A nanobody against a DUF1697 domain-containing protein

The target was a DUF1697 domain-containing protein from a Pyrinomonadaceae bacterium. Its site comprised a helix and the following loop, neighboring strands, and a separate acidic stretch. The binder was a 113-residue nanobody. All structures and binding effects here were computed, not measured, and may be mistaken.

Target sequence: MSKSTKTLERKVESLLQETFGYRVATFIRSTSEVANIAEYKPFDDSELDADGNVLYIAFTADEPSTESKRMLLTFITEVDDFKVYGREVYWLSRKNISESKFSGAQLERILRMPATIRNANTVKRIAFKYALFADKNTSH

Starting nanobody: QVQLQESGGGLVQPGGSLRLSCAASGTDSEIYAMGWYRQAPGKERELVASIAYNGYKKYAESVEGRFTISRDNVKNTLYLQMNSLKPEDTAMYYCRDELYDSWGQGTQVTVSS

The two are predicted to dock like this:
């Protein structure tokens, strides 16, 4: 399980480097890190479960600088909200209110580093898959 | 670095009012994004109100129309005016600075007849 997980990560890293030409380190997370990321609640359940709200998780190689965090917080509006924790940026888009004027490209410019952005539901599915493997492996 | 100190909690009857304050101090105490959170016994901590850098305010549905968040950028102080208090508002109230992920120690609000 851990060996096949590392192999998958390396394949994703290679594909990203070939396809986009930027650092693939933004995808390296351990199985325990992914589980923690999936469990973290940057916003209340009422926000996360609301119709039209979408949570994105941006993965970066390093923790954003304080200057980047400061700049990011100035982009909080009624539509787009942000929390930074560790090496992840949590972007809540409240699309029922209006169209978002924020983008992944704008996020990368603020952070001054590449980021891979995934819907949080995708991350939760990955973490659930790892949890099933961990349960089977931790019995010994 | 920021230190947060809440005050203004207490015991009130239903329908009463309280005003919470959160004084921010330290070398980097300018308010960028802050909020009030609360935690009742046996419940998870939840957002009550937040204020963004541009002044946008957001409230939990349970308190909208009754609570008002505000800030004084000269004093680096965040406020929560709580009107029409209900027993369900009983909780420990915390302020949080989102830039530094800093929390105060909390102030207790108890609403009972």
């Amino acid at each position: 399980m851990s060996k096949s997980t590392k192999t998958l990560e390396r394949k994703v890293e290679s594909l990203l480097q070939e396809t986009f030409g930027y650092r693939v380190a933004t995808f390296i997370r351990s199985t325990s890190e992914v589980a923690n990321i999936a469990e973290y609640k940057p916003f209340d359940d009422s926000e996360l479960d609301a119709d039209g709200n979408v949570l994105y998780i941006a993965f970066t190689a390093d923790e954003p600088s304080t200057e980047s965090k400061r700049m990011l917080l100035t982009f909080i509006t009624e539509v787009d909200d942000f929390k930074v924790y560790g090496r992840e940026v949590y972007w809540l888009s409240r699309k029922n209110i209006s169209e978002s004027k924020f983008s992944g490209a704008q996020l990368e410019r603020i952070l001054r580093m590449p980021a891979t952005i995934r819907n949080a539901n995708t991350v939760k599915r990955i973490a659930f898959k790892y949890a099933l493997f961990a349960d089977k492996n931790t019995s010994h | 670095q920021v230190q947060l100190q809440e005050s203004g909690g207490g015991l009130v009857q239903p329908g009463g009012s309280l005003r919470l304050s959160c004084a921010a101090s330290g070398t980097d105490s300018e308010i960028y994004a802050m909020g009030w959170y609360r935690q009742a016994p046996g419940k998870e901590r939840e957002l009550v109100a937040s204020i963004a850098y541009n002044g946008y305010k957001k409230y939990a549905e349970s308190v909208e129309g009754r609570f008002t968040i505000s800030r004084d950028n000269v004093k680096n102080t965040l406020y929560l005016q709580m009107n029409s208090l209900k027993p369900e508002d009983t909780a420990m109230y915390y302020c949080r600075d989102e830039l530094y992920d800093s929390w105060g120690q909390g102030t207790q609000v108890t609403v009972s007849s």

Numbering runs sequentially along each chain, not by an antibody scheme. Each mutant was compared with the working design, the best so far, which was initially the starting nanobody.

The first mutant, Y56L in CDR2, gave a large predicted loss. The binder's Tyr56 had rested against the target's loop residues Thr77 and Glu78, and with leucine no reliable pose emerged. The broad ring may have supplied surface that this design could not spare.

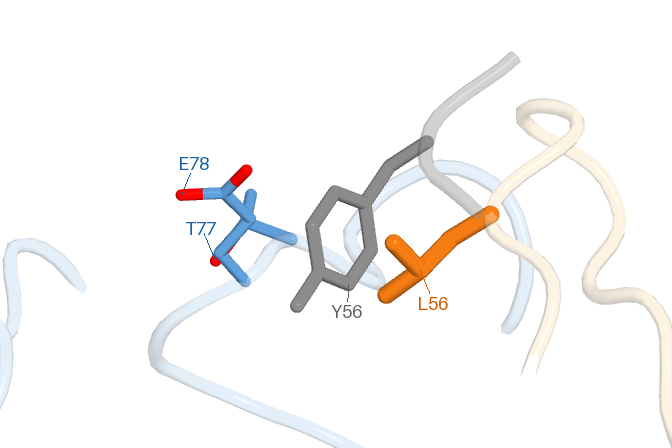
Y56L beside target Thr77 and Glu78, with the old side chain gray, the new one orange and target residues blue. In every panel, a dashed line is a polar contact in that particular model; the text follows the consensus of the predictions, so the two can differ.

Y32D/K58M also ranked far lower, with no dependable placement. In the binder, CDR1 Tyr32 had lain against the target's Arg70 and Thr74, while CDR2 Lys58 formed a salt bridge with target Glu47, despite the like charge of target Arg94 nearby. Losing the ring, the bridge or both could have been responsible.

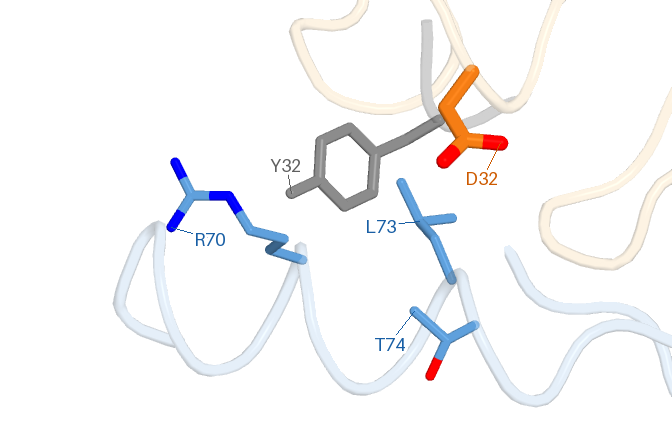
Y32D overlaid on the earlier pose, near target Arg70, Leu73 and Thr74.

E98I, in CDR3, was predicted to diminish binding sharply. The binder's Glu98 had packed against the target's Lys83 and paired with its charge. Isoleucine cannot form that salt bridge, which may explain why the pose became uncertain.

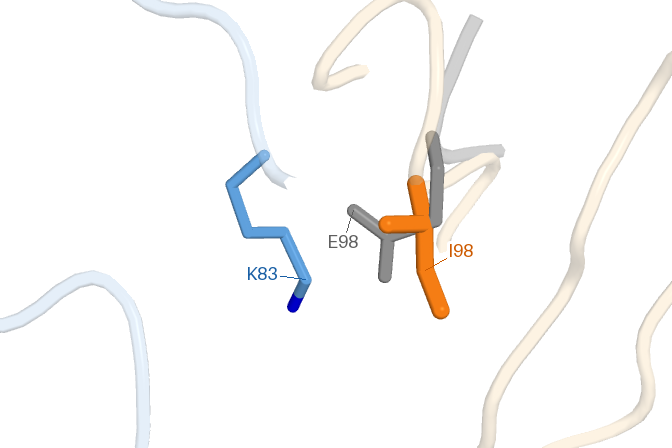
E98I overlaid on the earlier pose, near target Lys83.

Y56R brought a large predicted loss. Arginine might in principle have paired with the target's Glu78, but no convincing complex formed. Its flexible, charged chain was apparently a poor substitute for the ring against target Thr77 and Glu78.

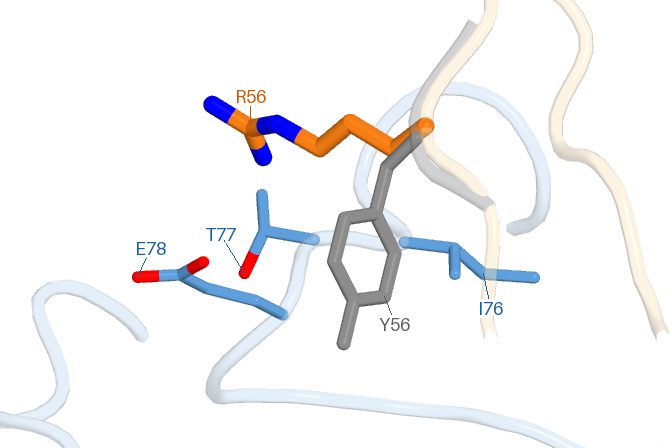
Y56R overlaid on the earlier pose, near target Ile76, Thr77 and Glu78.

With Y53T, in CDR2, the design ranked lower. The binder's Tyr53 had covered Thr74 on the target helix. Threonine keeps a hydroxyl but offers much less surface, and the mutant could not be placed reliably.

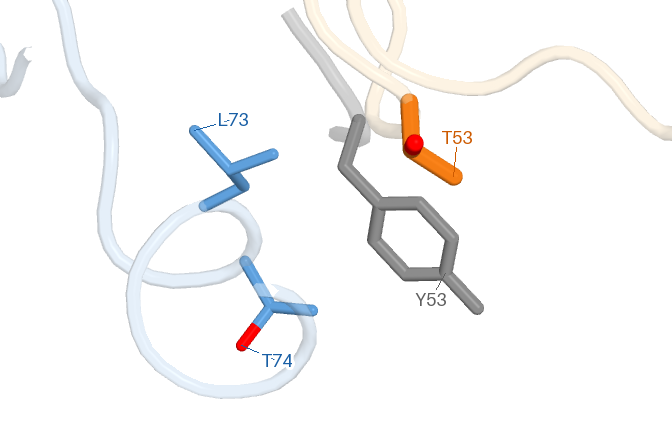
Y53T overlaid on the earlier pose, near target Leu73 and Thr74.

Y53R ranked far lower. Arginine had the length that threonine lacked, yet also gave no settled pose. Together the two suggested that the contact with target Thr74 favored a flat, uncharged ring.

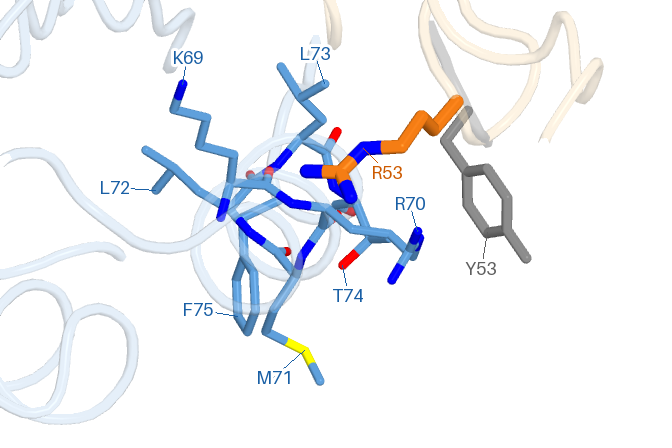
Y53R overlaid on the earlier pose, along the target stretch from Lys69 to Phe75.

The CDR3 edit L99I produced a large predicted loss. The binder's Leu99 had nestled against the target's Lys69, Arg70 and Leu73, and the isoleucine mutant had no trustworthy pose. Isoleucine is equally large but branches nearer the backbone, so shape probably mattered as well as hydrophobicity.

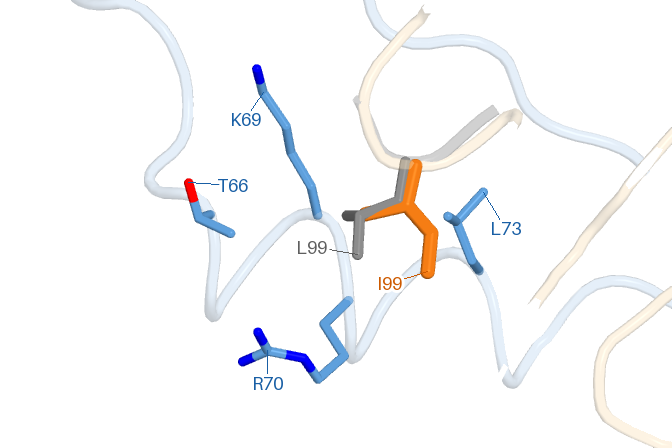
L99I overlaid on the earlier pose, near target Thr66, Lys69, Arg70 and Leu73.

A33K, in CDR1, was predicted to boost binding. The binder's alanine had touched target Leu73, whereas lysine lay along target Ile76 and reached Asp81 to form a salt bridge. Its hydrocarbon stem and charged tip seemed to suit a nonpolar residue next to an acid. Elsewhere, binder Tyr32 gained contact with target Leu73, and binder Asn54 hydrogen-bonded to the backbone of target Ile76. The salt bridge to target Lys83 passed from binder Glu98 to Asp101. This mutant became the working design.

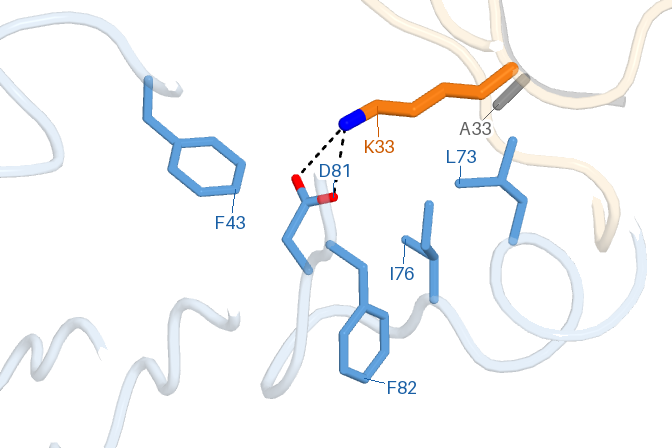
A33K among target Phe43, Leu73, Ile76, Asp81 and Phe82.

D28Y/E98D ranked higher and was carried forward. In CDR1, Asp28 gave up a salt bridge with target Arg70, and the tyrosine found no lasting contact. At binder position 98, a backbone hydrogen bond to target Lys83 gave way to glancing contact with Leu73 and Lys83. Binder Tyr100 also lost a hydrogen bond to target Arg70, and binder Asp101 lost its new bridge. These contacts did not explain the predicted gain, and neither edit could be credited separately.

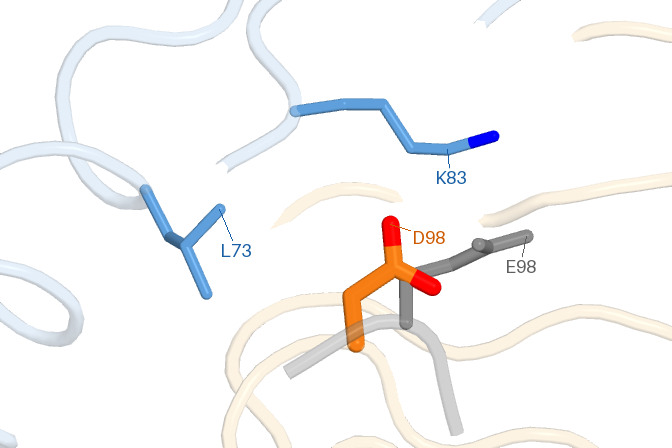
E98D beside target Leu73 and Lys83.

D101N, in CDR3, gave a predicted gain. The binder's aspartate had only grazed target Lys69, but asparagine hydrogen-bonded to the backbone of Val84 in a target strand. An amide can donate a hydrogen bond where a carboxylate cannot, a plausible source of the benefit. In the binder's framework, Tyr37 gained a hydrogen bond to target Lys83, although Glu44 came near the like-charged target Asp45. The working design now carried D28Y/A33K/E98D/D101N.

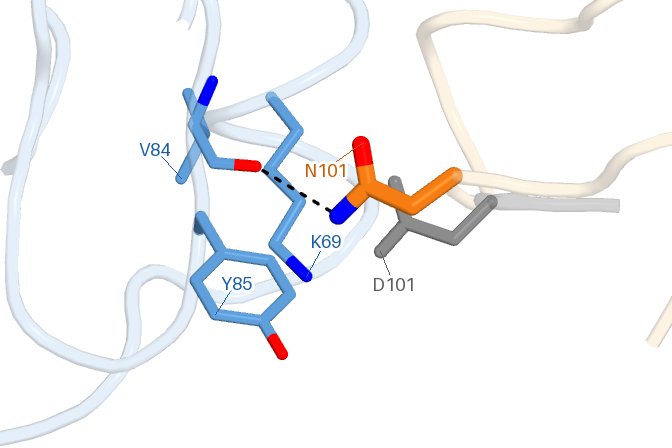
D101N near target Lys69, Val84 and Tyr85.

D98M/L99R was predicted to diminish binding greatly, and its placement was uncertain. The binder's Asp98 had only brushed target Leu73, Phe82 and Lys83, while Leu99 fitted against the helix. Arginine there would bring positive charge toward target Lys69 and Arg70, though methionine may also have contributed.

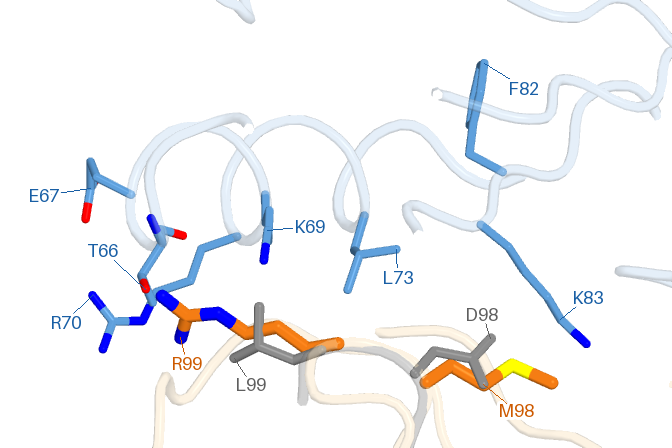
D98M/L99R overlaid on the earlier pose, near target Lys69, Arg70, Leu73, Phe82 and Lys83.

Y56L/L99D ranked far lower, without a credible pose. It altered the binder's contacts with both the target loop and the helix. Aspartate complemented target Lys69 and Arg70 in charge, but lacked the nonpolar surface with which leucine had met them and Leu73.

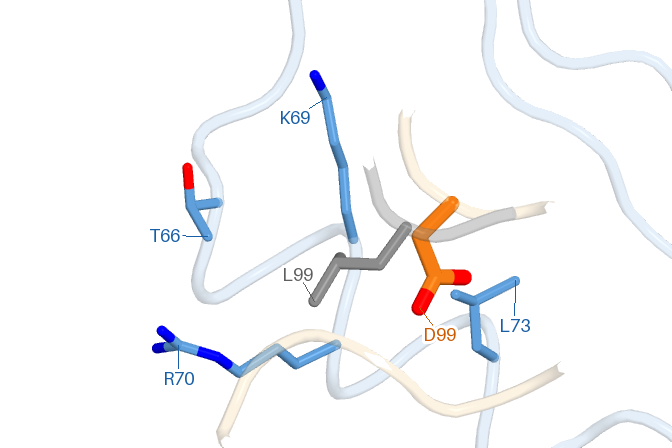
L99D overlaid on the earlier pose, near target Thr66, Lys69, Arg70 and Leu73.

A large predicted loss followed Y53D/Y100A, which left the pose unresolved. The binder's Tyr100, in CDR3, had merely skimmed target Thr66 and Arg70. Removing Tyr53 from target Thr74 was the likelier cause, given the earlier single edits, but the pair did not isolate it.

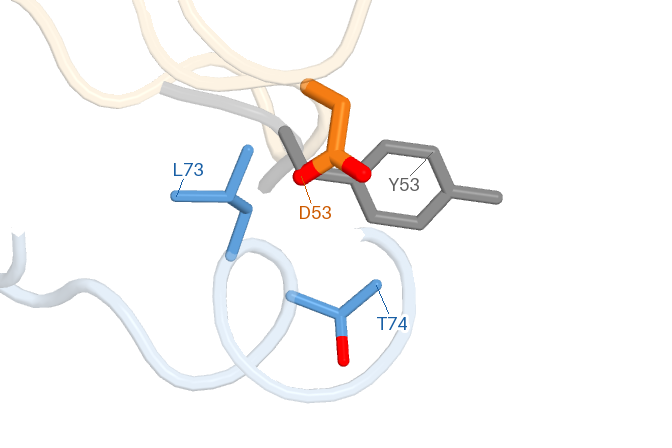
Y53D overlaid on the earlier pose, near target Leu73 and Thr74.

Y53L/Y56R likewise ranked far lower. Both CDR2 rings, which had covered target Thr74, Thr77 and Glu78, were gone, and no reliable complex remained. Since Y56R alone had been costly in the starting design, this said little about leucine at binder position 53.

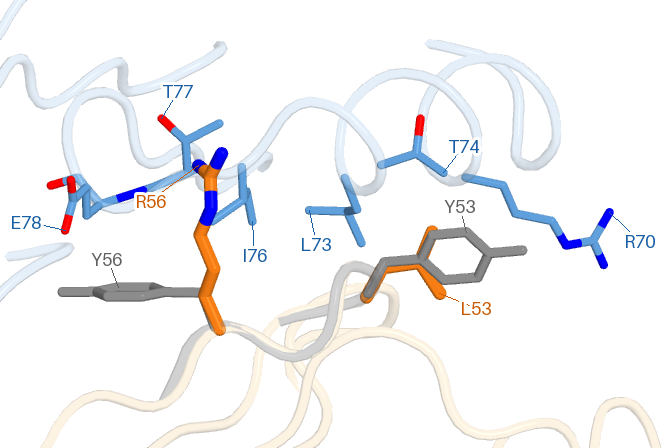
Y53L/Y56R overlaid on the earlier pose, near target Thr74, Thr77 and Glu78.

Y32F/D98E caused a large predicted loss, again with no secure placement. The binder's Tyr32, which lay across target Arg70, Leu73 and Thr74, lost only its hydroxyl, and the lightly engaged Asp98 reverted to glutamate. The contacts did not reveal why such modest edits cost so much.

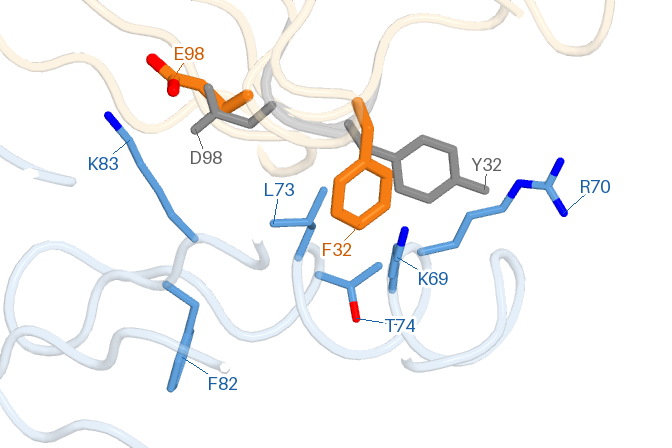
Y32F/D98E overlaid on the earlier pose, near target Arg70, Leu73, Thr74 and Lys83.

Y56L, now made in the working design, ranked about level with it and was not kept. Leucine preserved the packing against target Thr77 and Glu78, and binder Asn54 regained its hydrogen bond to the backbone of target Ile76. The accumulated edits had perhaps made the ring dispensable. This also pointed to L99D as the main liability in Y56L/L99D.

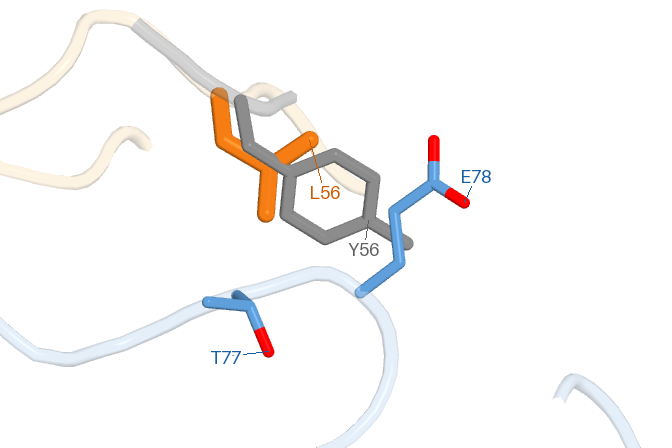
Y56L beside target Thr77 and Glu78.

K33L/Y56L was predicted to diminish binding steeply and yielded no firm pose. Because Y56L alone had been neutral, the loss implicated binder position 33. Leucine might still have met target Ile76, but could not replace the lysine's salt bridge to Asp81.

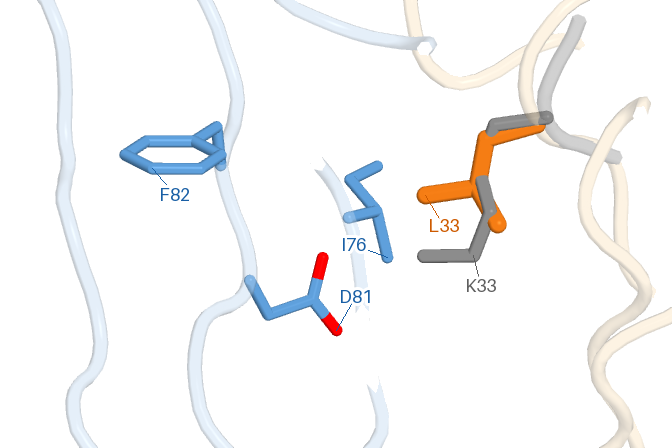
K33L overlaid on the earlier pose, near target Ile76, Asp81 and Phe82.

The best design was therefore D28Y/A33K/E98D/D101N, which ranked far higher than the start and had a confidently predicted interface.

Final nanobody: QVQLQESGGGLVQPGGSLRLSCAASGTYSEIYKMGWYRQAPGKERELVASIAYNGYKKYAESVEGRFTISRDNVKNTLYLQMNSLKPEDTAMYYCRDDLYNSWGQGTQVTVSS

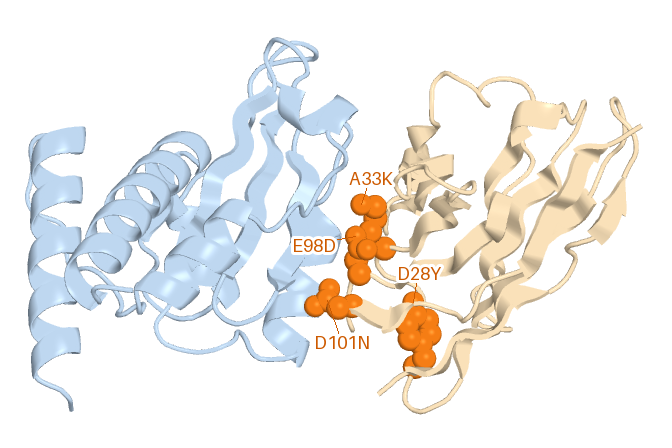
The final complex, with the target pale blue, the binder pale orange and the side chains that differ from the start as orange spheres.

Against this target, the predictions favored a binder that covered the helix with Leu99 on target Lys69, Arg70 and Leu73, and Tyr53 on target Thr74. Binder Tyr32 lay alongside, although it was never edited alone. The preferred polar partners were lysine at binder position 33, reaching past target Ile76 to Asp81, and a neutral amide at 101 for the backbone of target Val84. Binder Lys58 kept its bridge to target Glu47, also without a separate test. Against the target loop, position 56 favored tyrosine and accepted leucine only in the improved design. The predictions argued against isoleucine or charged residues at binder position 99, small or charged residues at 53, arginine at 56, leucine at 33, and nonpolar replacements for the acid at 98.